Scientist: The starting design is a nanobody against a putative ModE-family transcriptional regulator from Brevundimonas.

Target: MSDAPRLWFQIRIGEGRFGPGKAELLAHIRDTGSISAAARAMSMSYRRAWTLLDAVNALTGVPVVETERGGASGGGAKLTPRGEALLAAYEQLRAALDVTAASTLRDLAAMDPAGE

Starting nanobody: QVQLQESGGGLVQPGGSLRLSCAASGLISRIKTMGWFRQAPGKEREFVAMILTKYAYADYADSVKGRFTISRDNGKNTVYLQMDSLKPEDTAVYYCAASSRDWDDLDYPEDYDSWGQGTQVTVSS

Computed backbone of the complex, before any changes:
């Protein structure tokens, strides 16, 4: 019964897509500095996380994540400038859409699904 | 726990059609996505289609686009896979799956939390 109306969207870029899953992964990488930690936060495997990152790289045509050289630490990760820009654009759009949609979503939530 | 039950499999000639159904029960309020995967003998389970249960968003594997349509029954927790223009390479066990995620990147088996028992689809030439 927690089915309140909410906004869901994706950005289409050519034949590719940038939506909630890819955005969440980039956000976790930004916040944790680690692809492994980001994958764990999303309950996905490290390999699956790289599959998503490869898809994001295909959208941008350049790497969106920068890893440490193969040093003794075994690595860390951060978003490249292109990765930061993509995530920022997505987050800014989501925030603006949430504001714009607020009254509509409240009106939809007030409607009884069984027909008032 | 979520329980999933597939039905509608069978034997069909090339070019024929089948409609699979998957009924969800149990803790269904946690389901945000339902999808179909298939597994041919000796191969890994592969993505076929997915649908967000609360939105009009669906996605398909390239190999089935234009031939298969996923849909849901409003007011019930049942999803369907309409399979048209069937080919011998579509022969597989088809599995229904459910996820608590509402991402648009749910095309791997690990993205799904619950699985049905599978229903056999055989397209004989």
């Amino acid at each position: 019964m927690s089915d309140a109306p909410r906004l869901w969207f994706q950005i289409r870029i050519g034949e590719g897509r940038f939506g909630p899953g890819k955005a969440e992964l980039l956000a976790h990488i930004r916040d944790t500095g680690s692809i492994s930690a980001a994958a764990r936060a999303m309950s996905m495997s490290y390999r699956r996380a790289w599959t998503l990152l490869d898809a994001v790289n295909a959208l941008t045509g350049v790497p969106v994540v920068e890893t440490e050289r193969g040093g003794a630490s075994g690595g860390g990760a951060k978003l490249t400038p292109r990765g930061e820009a993509l995530l920022a654009a997505y987050e800014q759009l989501r925030a603006a859409l949430d504001v714009t949609a607020a009254s509509t979503l409240r009106d939809l939530a007030a409607m009884d699904p069984a027909g008032e | 726990q979520v329980q999933l039950q597939e039905s509608g499999g069978g034997l069909v000639q090339p070019g024929g059609s089948l409609r699979l159904s998957c009924a969800a029960s149990g803790l269904i309020s946690r389901i945000k996505t339902m999808g179909w995967f298939r597994q041919a003998p000796g191969k890994e389970r592969e993505f076929v289609a997915m649908i967000l249960t609360k939105y009009a968003y669906a996605d398909y594997a390239d190999s089935v686009k234009g031939r298969f349509t996923i849909s849901r029954d409003n007011g019930k927790n049942t999803v369907y896979l309409q399979m048209d223009s069937l080919k011998p390479e579509d022969t597989a066990v088809y599995y229904c799956a459910a996820s608590s995620r509402d991402w648009d990147d749910l095309d791997y088996p690990e993205d799904y939390d619950s699985w049905g028992q599978g229903t056999q689809v055989t397209v004989s030439s």

How does it sit?

Colleague: Every structure and binding effect here is a computed judgement of the interface, not a measurement. Numbering runs sequentially along each chain, without an antibody scheme. The binder's CDR2 covers target W8 through L52, Y55 and Y57. In CDR3, W103 rests against target P20, G21, M42 and M44, while D102 pairs with target R6, D105 with target K22, and D107 and D111 with target R48. This design is our first reference.

Scientist: Does K54D/D59Y/D102E reduce binding to the target?

Colleague: No, it increases predicted binding, and this mutant becomes the reference. Position 54 in CDR2 trades a salt bridge with target D3 for one with target R6, though it now sits near D3's like charge. Y59 leans on target R17 instead of pairing with it. The longer E102 keeps its bonds to target R6 and W8 and also nestles against W8. No single substitution can take the credit.

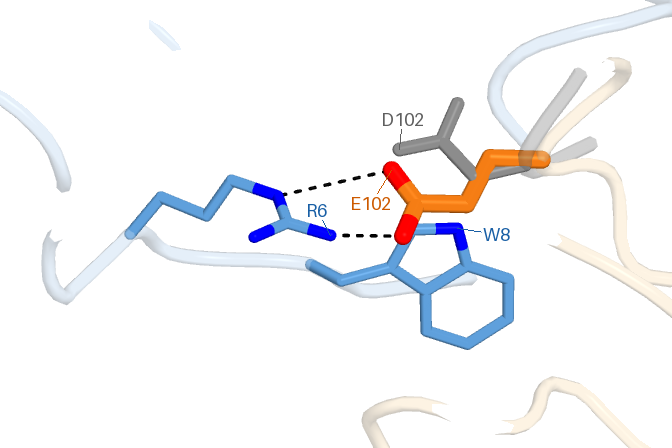
D102E beside target R6 and W8, with the old side chain gray, the new one orange and target residues blue. Dashes in these pictures mark polar contacts in a single prediction; some don't hold up in repeat predictions, and the text doesn't count them.

Scientist: Describe the change in affinity from Y55L/W103Y.

Colleague: Predicted affinity holds steady, so the reference stays. L55 cannot make tyrosine's hydrogen bond to target R6, but lies against R6 and W8. Y103 gives up target P20 and M44, keeps G21 and M42, and hydrogen-bonds to E24. Gains and losses may cancel.

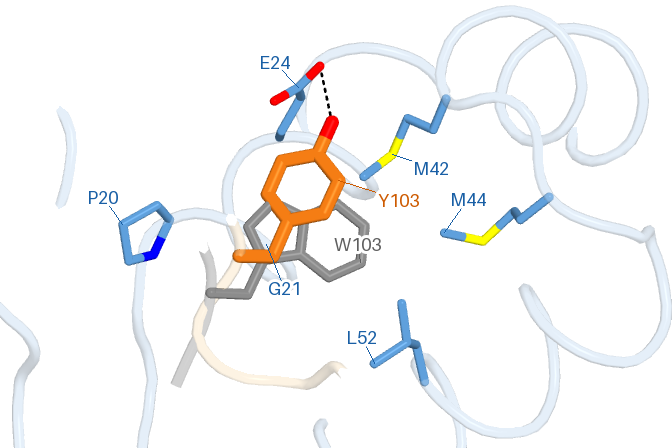
W103Y among target P20, G21, E24, M42, M44 and L52.

Scientist: Is R101W/W103D an improvement over the reference?

Colleague: No, it's a large predicted step backward, and the binder cannot be placed reliably. R101 had hydrogen-bonded to the backbone of target M42 and S43, and W103 had covered a largely nonpolar patch. Losing those bonds or putting a charge on that patch could each be costly.

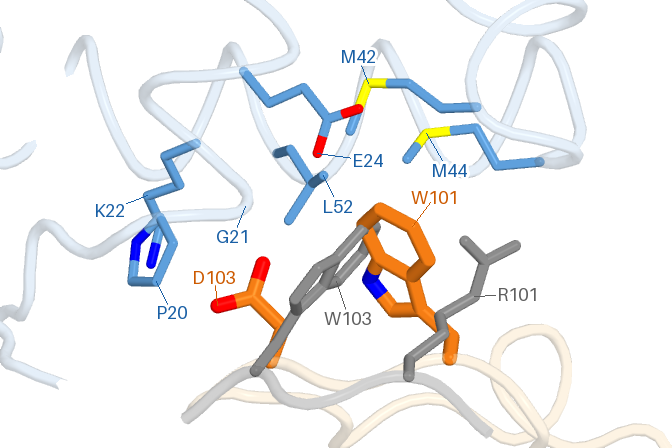
R101W/W103D with target P20, G21, K22, E24, M42, M44 and L52.

Scientist: Give me a call on K32D/D54P/D111S: keep, cut, or indifferent?

Colleague: Cut; predicted binding worsens sharply, with no trustworthy placement. In the reference, K32 in CDR1 pairs with target D3, D54 with target R6, and D111 with target R48. None of the replacements can maintain that pairing, and proline may also distort CDR2. The blame can't be divided.

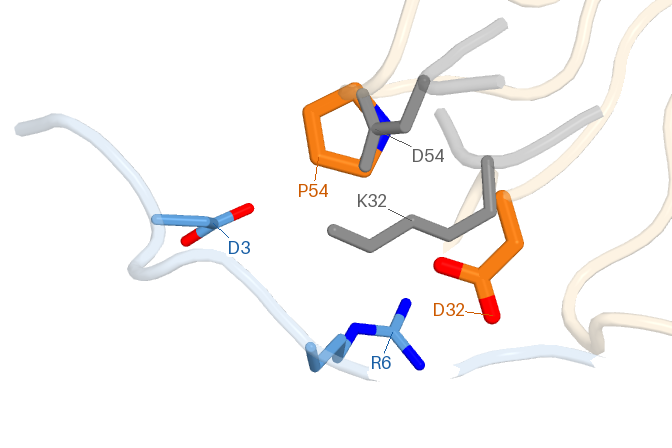
K32D and D54P near target D3 and R6.

Scientist: D105Q: keep or toss, binding-wise?

Colleague: Either. Predicted binding is about the same, and the reference stays. Glutamine replaces the salt bridge to target K22 with a hydrogen bond and retains the backbone bond to target R48. The binder's neighbouring D104 takes over the pairing with K22, which may compensate.

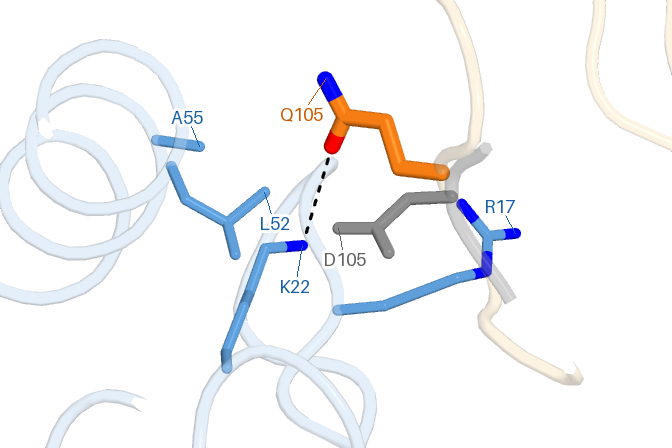
D105Q with target R17, K22, L52 and A55.

Scientist: Does D105N help or hurt?

Colleague: It hurts predicted binding. Asparagine keeps the backbone bond to target R48 but loses target K22, and D104 doesn't step in. Since glutamine is tolerated, a neutral side chain here may need the extra length to reach that lysine.

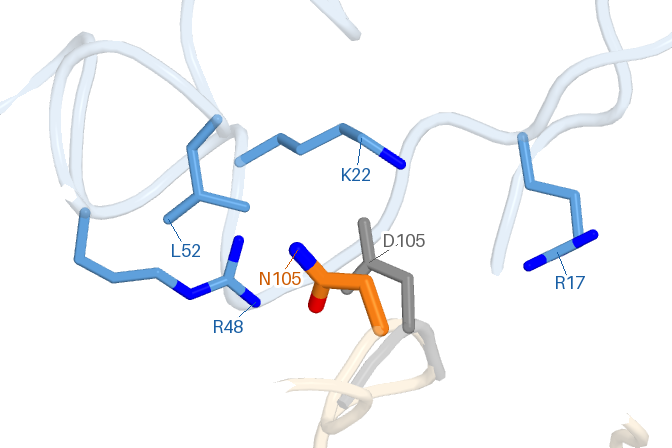
D105N with target R17, K22, R48 and L52.

Scientist: Does Y57E reduce binding?

Colleague: No, predicted binding holds, and the reference is unchanged. The CDR2 tyrosine lay against target Q10, whereas glutamate forms a salt bridge with target R12, and the binder's Y59 picks up a hydrogen bond to Q10. It looks like an even exchange.

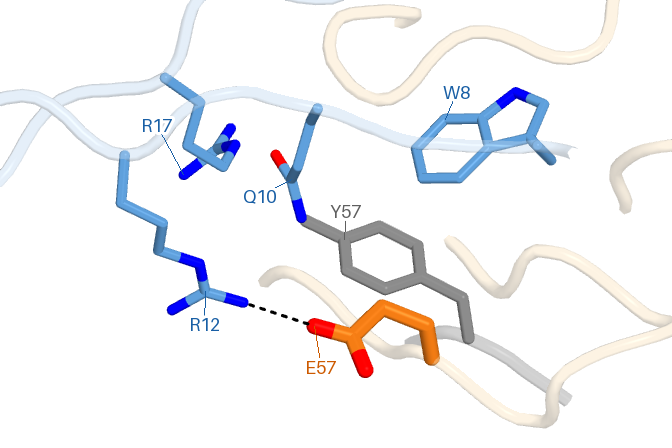
Y57E with target W8, Q10, R12 and R17.

Scientist: What happens to affinity with Y59D/Y108D/E110D?

Colleague: Predicted affinity falls, despite new salt bridges from D59 to target R17, D108 to target R47 and R48, and D110 to R47. In CDR3, position 108 loses the ring that touched target T51. The shorter D110 loses contact with target R48 and the backbone of S45, and D104 stops pairing with target R17. Exposed charge pairs may not repay that lost fit.

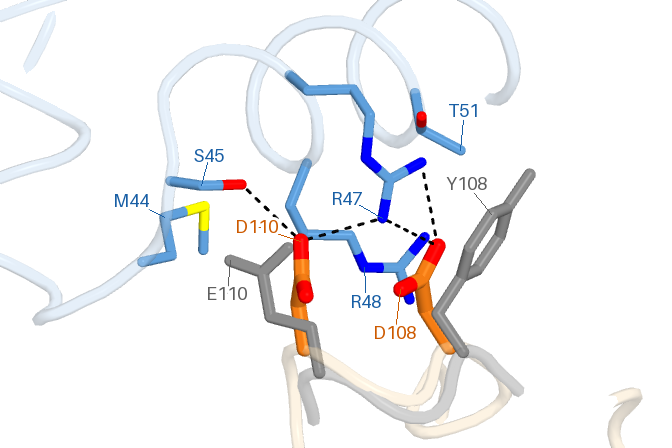
Y108D and E110D with target M44, S45, R47, R48 and T51.

Scientist: Is Y55F/D105Q an improvement over the reference?

Colleague: Yes, a large predicted improvement, and it becomes the reference. F55 loses the hydrogen bond to target R6, and its ring lies against both R6 and W8. Q105 again hydrogen-bonds to target K22 while D104 supplies the salt bridge. D105Q alone was level, so Y55F appears to make the difference, at least alongside Q105. Perhaps a ring without a hydroxyl fits this surface more snugly.

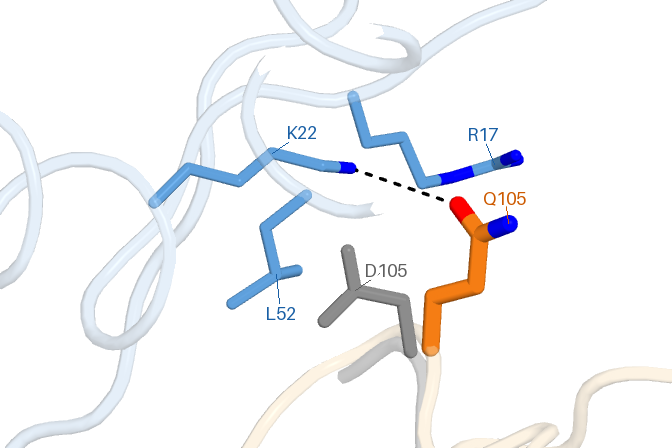
D105Q with target R17, K22 and L52.

Scientist: Your call on Y59E: keep, cut, or indifferent?

Colleague: Keep; predicted binding improves, making this the reference. Y59 had no consistent target contact by this point. Glutamate both lies along target R17 and forms a salt bridge with it, where aspartate offered only the bridge, so reach and charge plausibly work together. The binder's Y57 also gains a hydrogen bond to target Q10, and D104 one to the backbone of target G19.

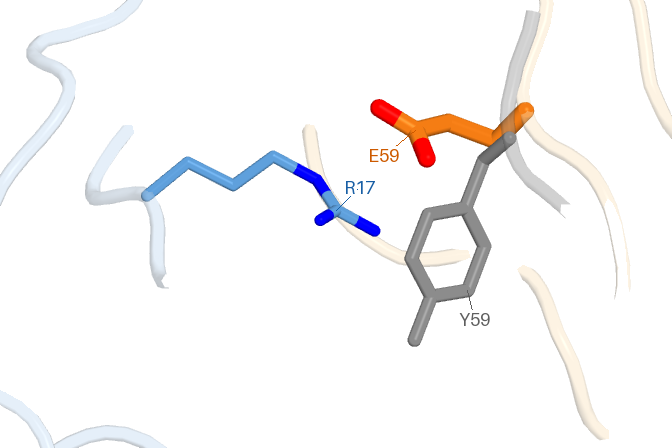
Y59E beside target R17.

Scientist: Keep or toss D111R?

Colleague: Toss; predicted binding is far worse, and no convincing arrangement of the complex emerges. D111 in CDR3 paired with target R48. Arginine removes that attraction and probably repels R48 instead.

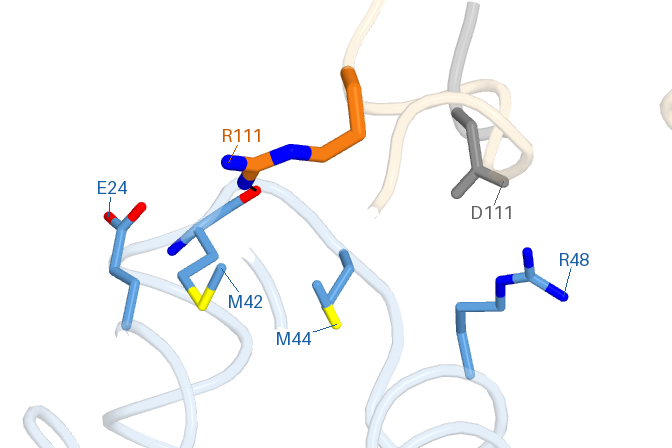
D111R with target E24, M42, M44 and R48.

Scientist: Does K32R/D104E/E110K help or hurt?

Colleague: It hurts badly in the prediction. R32 remains a positive charge near target R6. E104 keeps hydrogen bonds to the backbone of target G19, G21 and K22, but loses the K22 salt bridge. K110 abandons glutamate's contacts with target S45 and R48. Reversing a charge beside that arginine is a plausible culprit, though it isn't isolated.

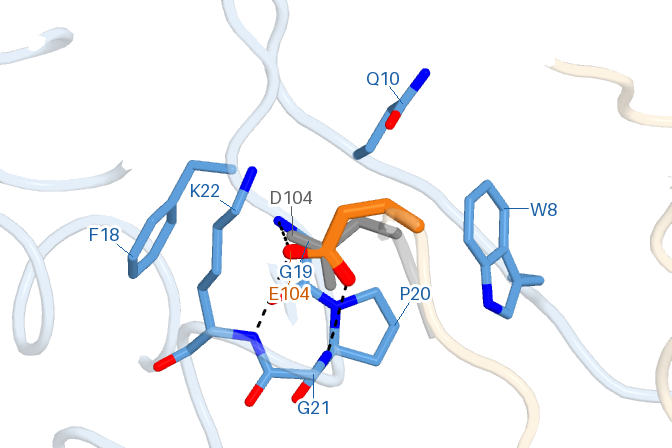
D104E with target W8, Q10, F18, G19, P20, G21 and K22.

Scientist: Does D104F reduce binding?

Colleague: Yes, it greatly reduces predicted binding. D104 accepts hydrogen bonds from the backbone of target G19, G21 and K22, where a loop enters a helix, and pairs with the K22 side chain. A carboxylate suits the free backbone NH groups at a helix start. Phenylalanine can't bond to them and lies against target Q10 and R17 instead, while the binder's W103 and Q105 also lose some contact.

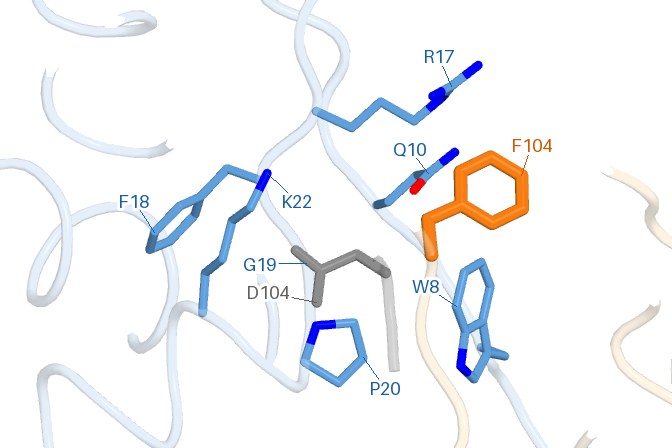
D104F with target W8, Q10, R17, F18, G19, P20 and K22.

Scientist: Describe the change in affinity from D111P.

Colleague: Predicted affinity falls steeply, and the binder's position becomes uncertain. Proline removes the salt bridge to target R48 without adding a positive charge, suggesting that the aspartate itself matters. It could also bend CDR3 out of shape.

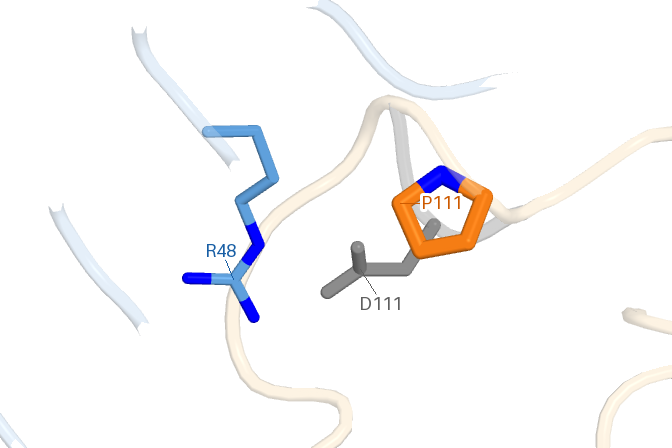
D111P beside target R48, with the mutant laid onto the earlier design's pose.

Scientist: Is D104E/Y108K an improvement over the reference?

Colleague: No, it's predicted to be on par, so the reference stays. E104 again holds the backbone of target G19, G21 and K22 without the salt bridge. K108 still lies against target R48 but loses T51. Glutamate therefore seems tolerable at 104, which shifts suspicion for the K32R/D104E/E110K result toward its other substitutions.

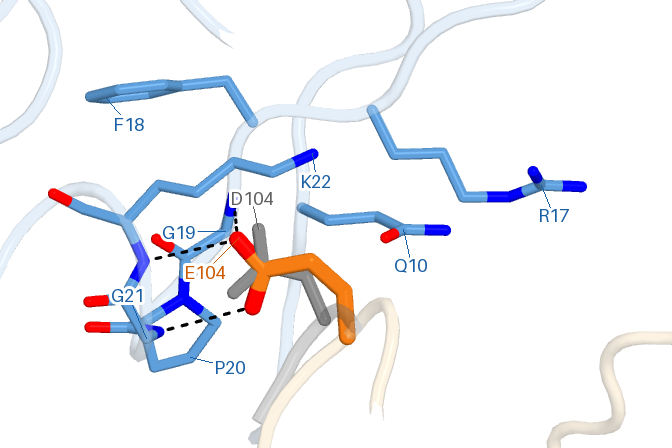
D104E with target Q10, R17, F18, G19, P20, G21 and K22.

Scientist: And D54E/D104T: keep, cut, or indifferent?

Colleague: Cut; predicted binding worsens greatly. E54 retains the salt bridge to target R6 but no longer nestles against it. T104 touches target W8 and hydrogen-bonds to Q10, leaving the backbone site at G19, G21 and K22 unserved. That echoes D104F and makes threonine the likelier cause, though D54E may contribute.

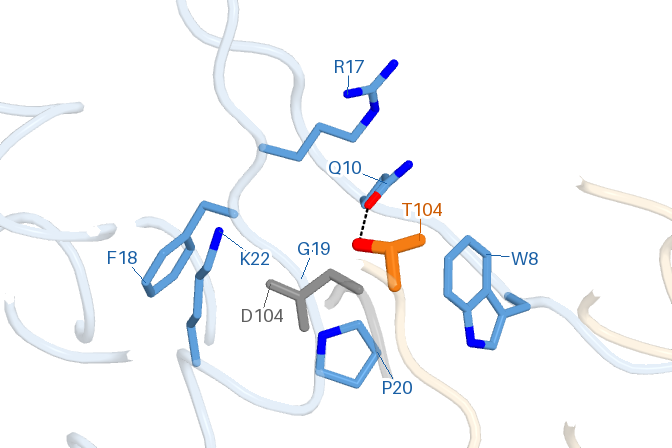
D104T with target W8, Q10, R17, F18, G19, P20 and K22.

Scientist: Which design is best overall?

Colleague: The one carrying K54D/Y55F/D59E/D102E/D105Q relative to the start. Its predicted binding is far better, and its interface is modelled with confidence.

Final nanobody: QVQLQESGGGLVQPGGSLRLSCAASGLISRIKTMGWFRQAPGKEREFVAMILTDFAYAEYADSVKGRFTISRDNGKNTVYLQMDSLKPEDTAVYYCAASSREWDQLDYPEDYDSWGQGTQVTVSS

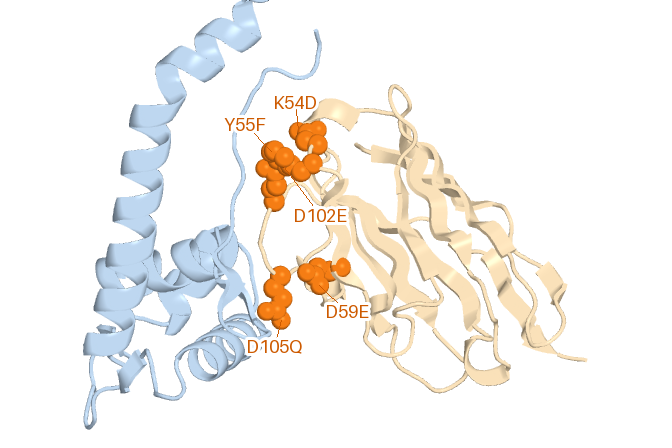
The whole final complex, with the target pale blue, the binder pale orange and side chains that differ from the start as orange spheres.

Scientist: So what does this target want from a binder?

Colleague: The predictions favor well-placed acids around a few nonpolar contacts. Binder position 104 wants a carboxylate for the backbone of target G19, G21 and K22, and position 111 favors aspartate facing target R48. Glutamate at 59 suits target R17. The best design also has D54 and E102 at target R6, E110 at target S45, and R101 at the backbone of target M42 and S43, though none is tested alone.

Phenylalanine at 55 suits target R6 and W8, and an aromatic ring at 103 covers target G21 and M42. Position 105 accepts aspartate or glutamine, both of which reach target K22, while 57 tolerates tyrosine or glutamate.

The predictions argue against removing the acid at 104 or 111, putting asparagine at 105 and, less certainly, placing lysine at 110 or aspartate at 103. Extra salt bridges are not enough in themselves: the favored acids have the reach and position to fit their partners.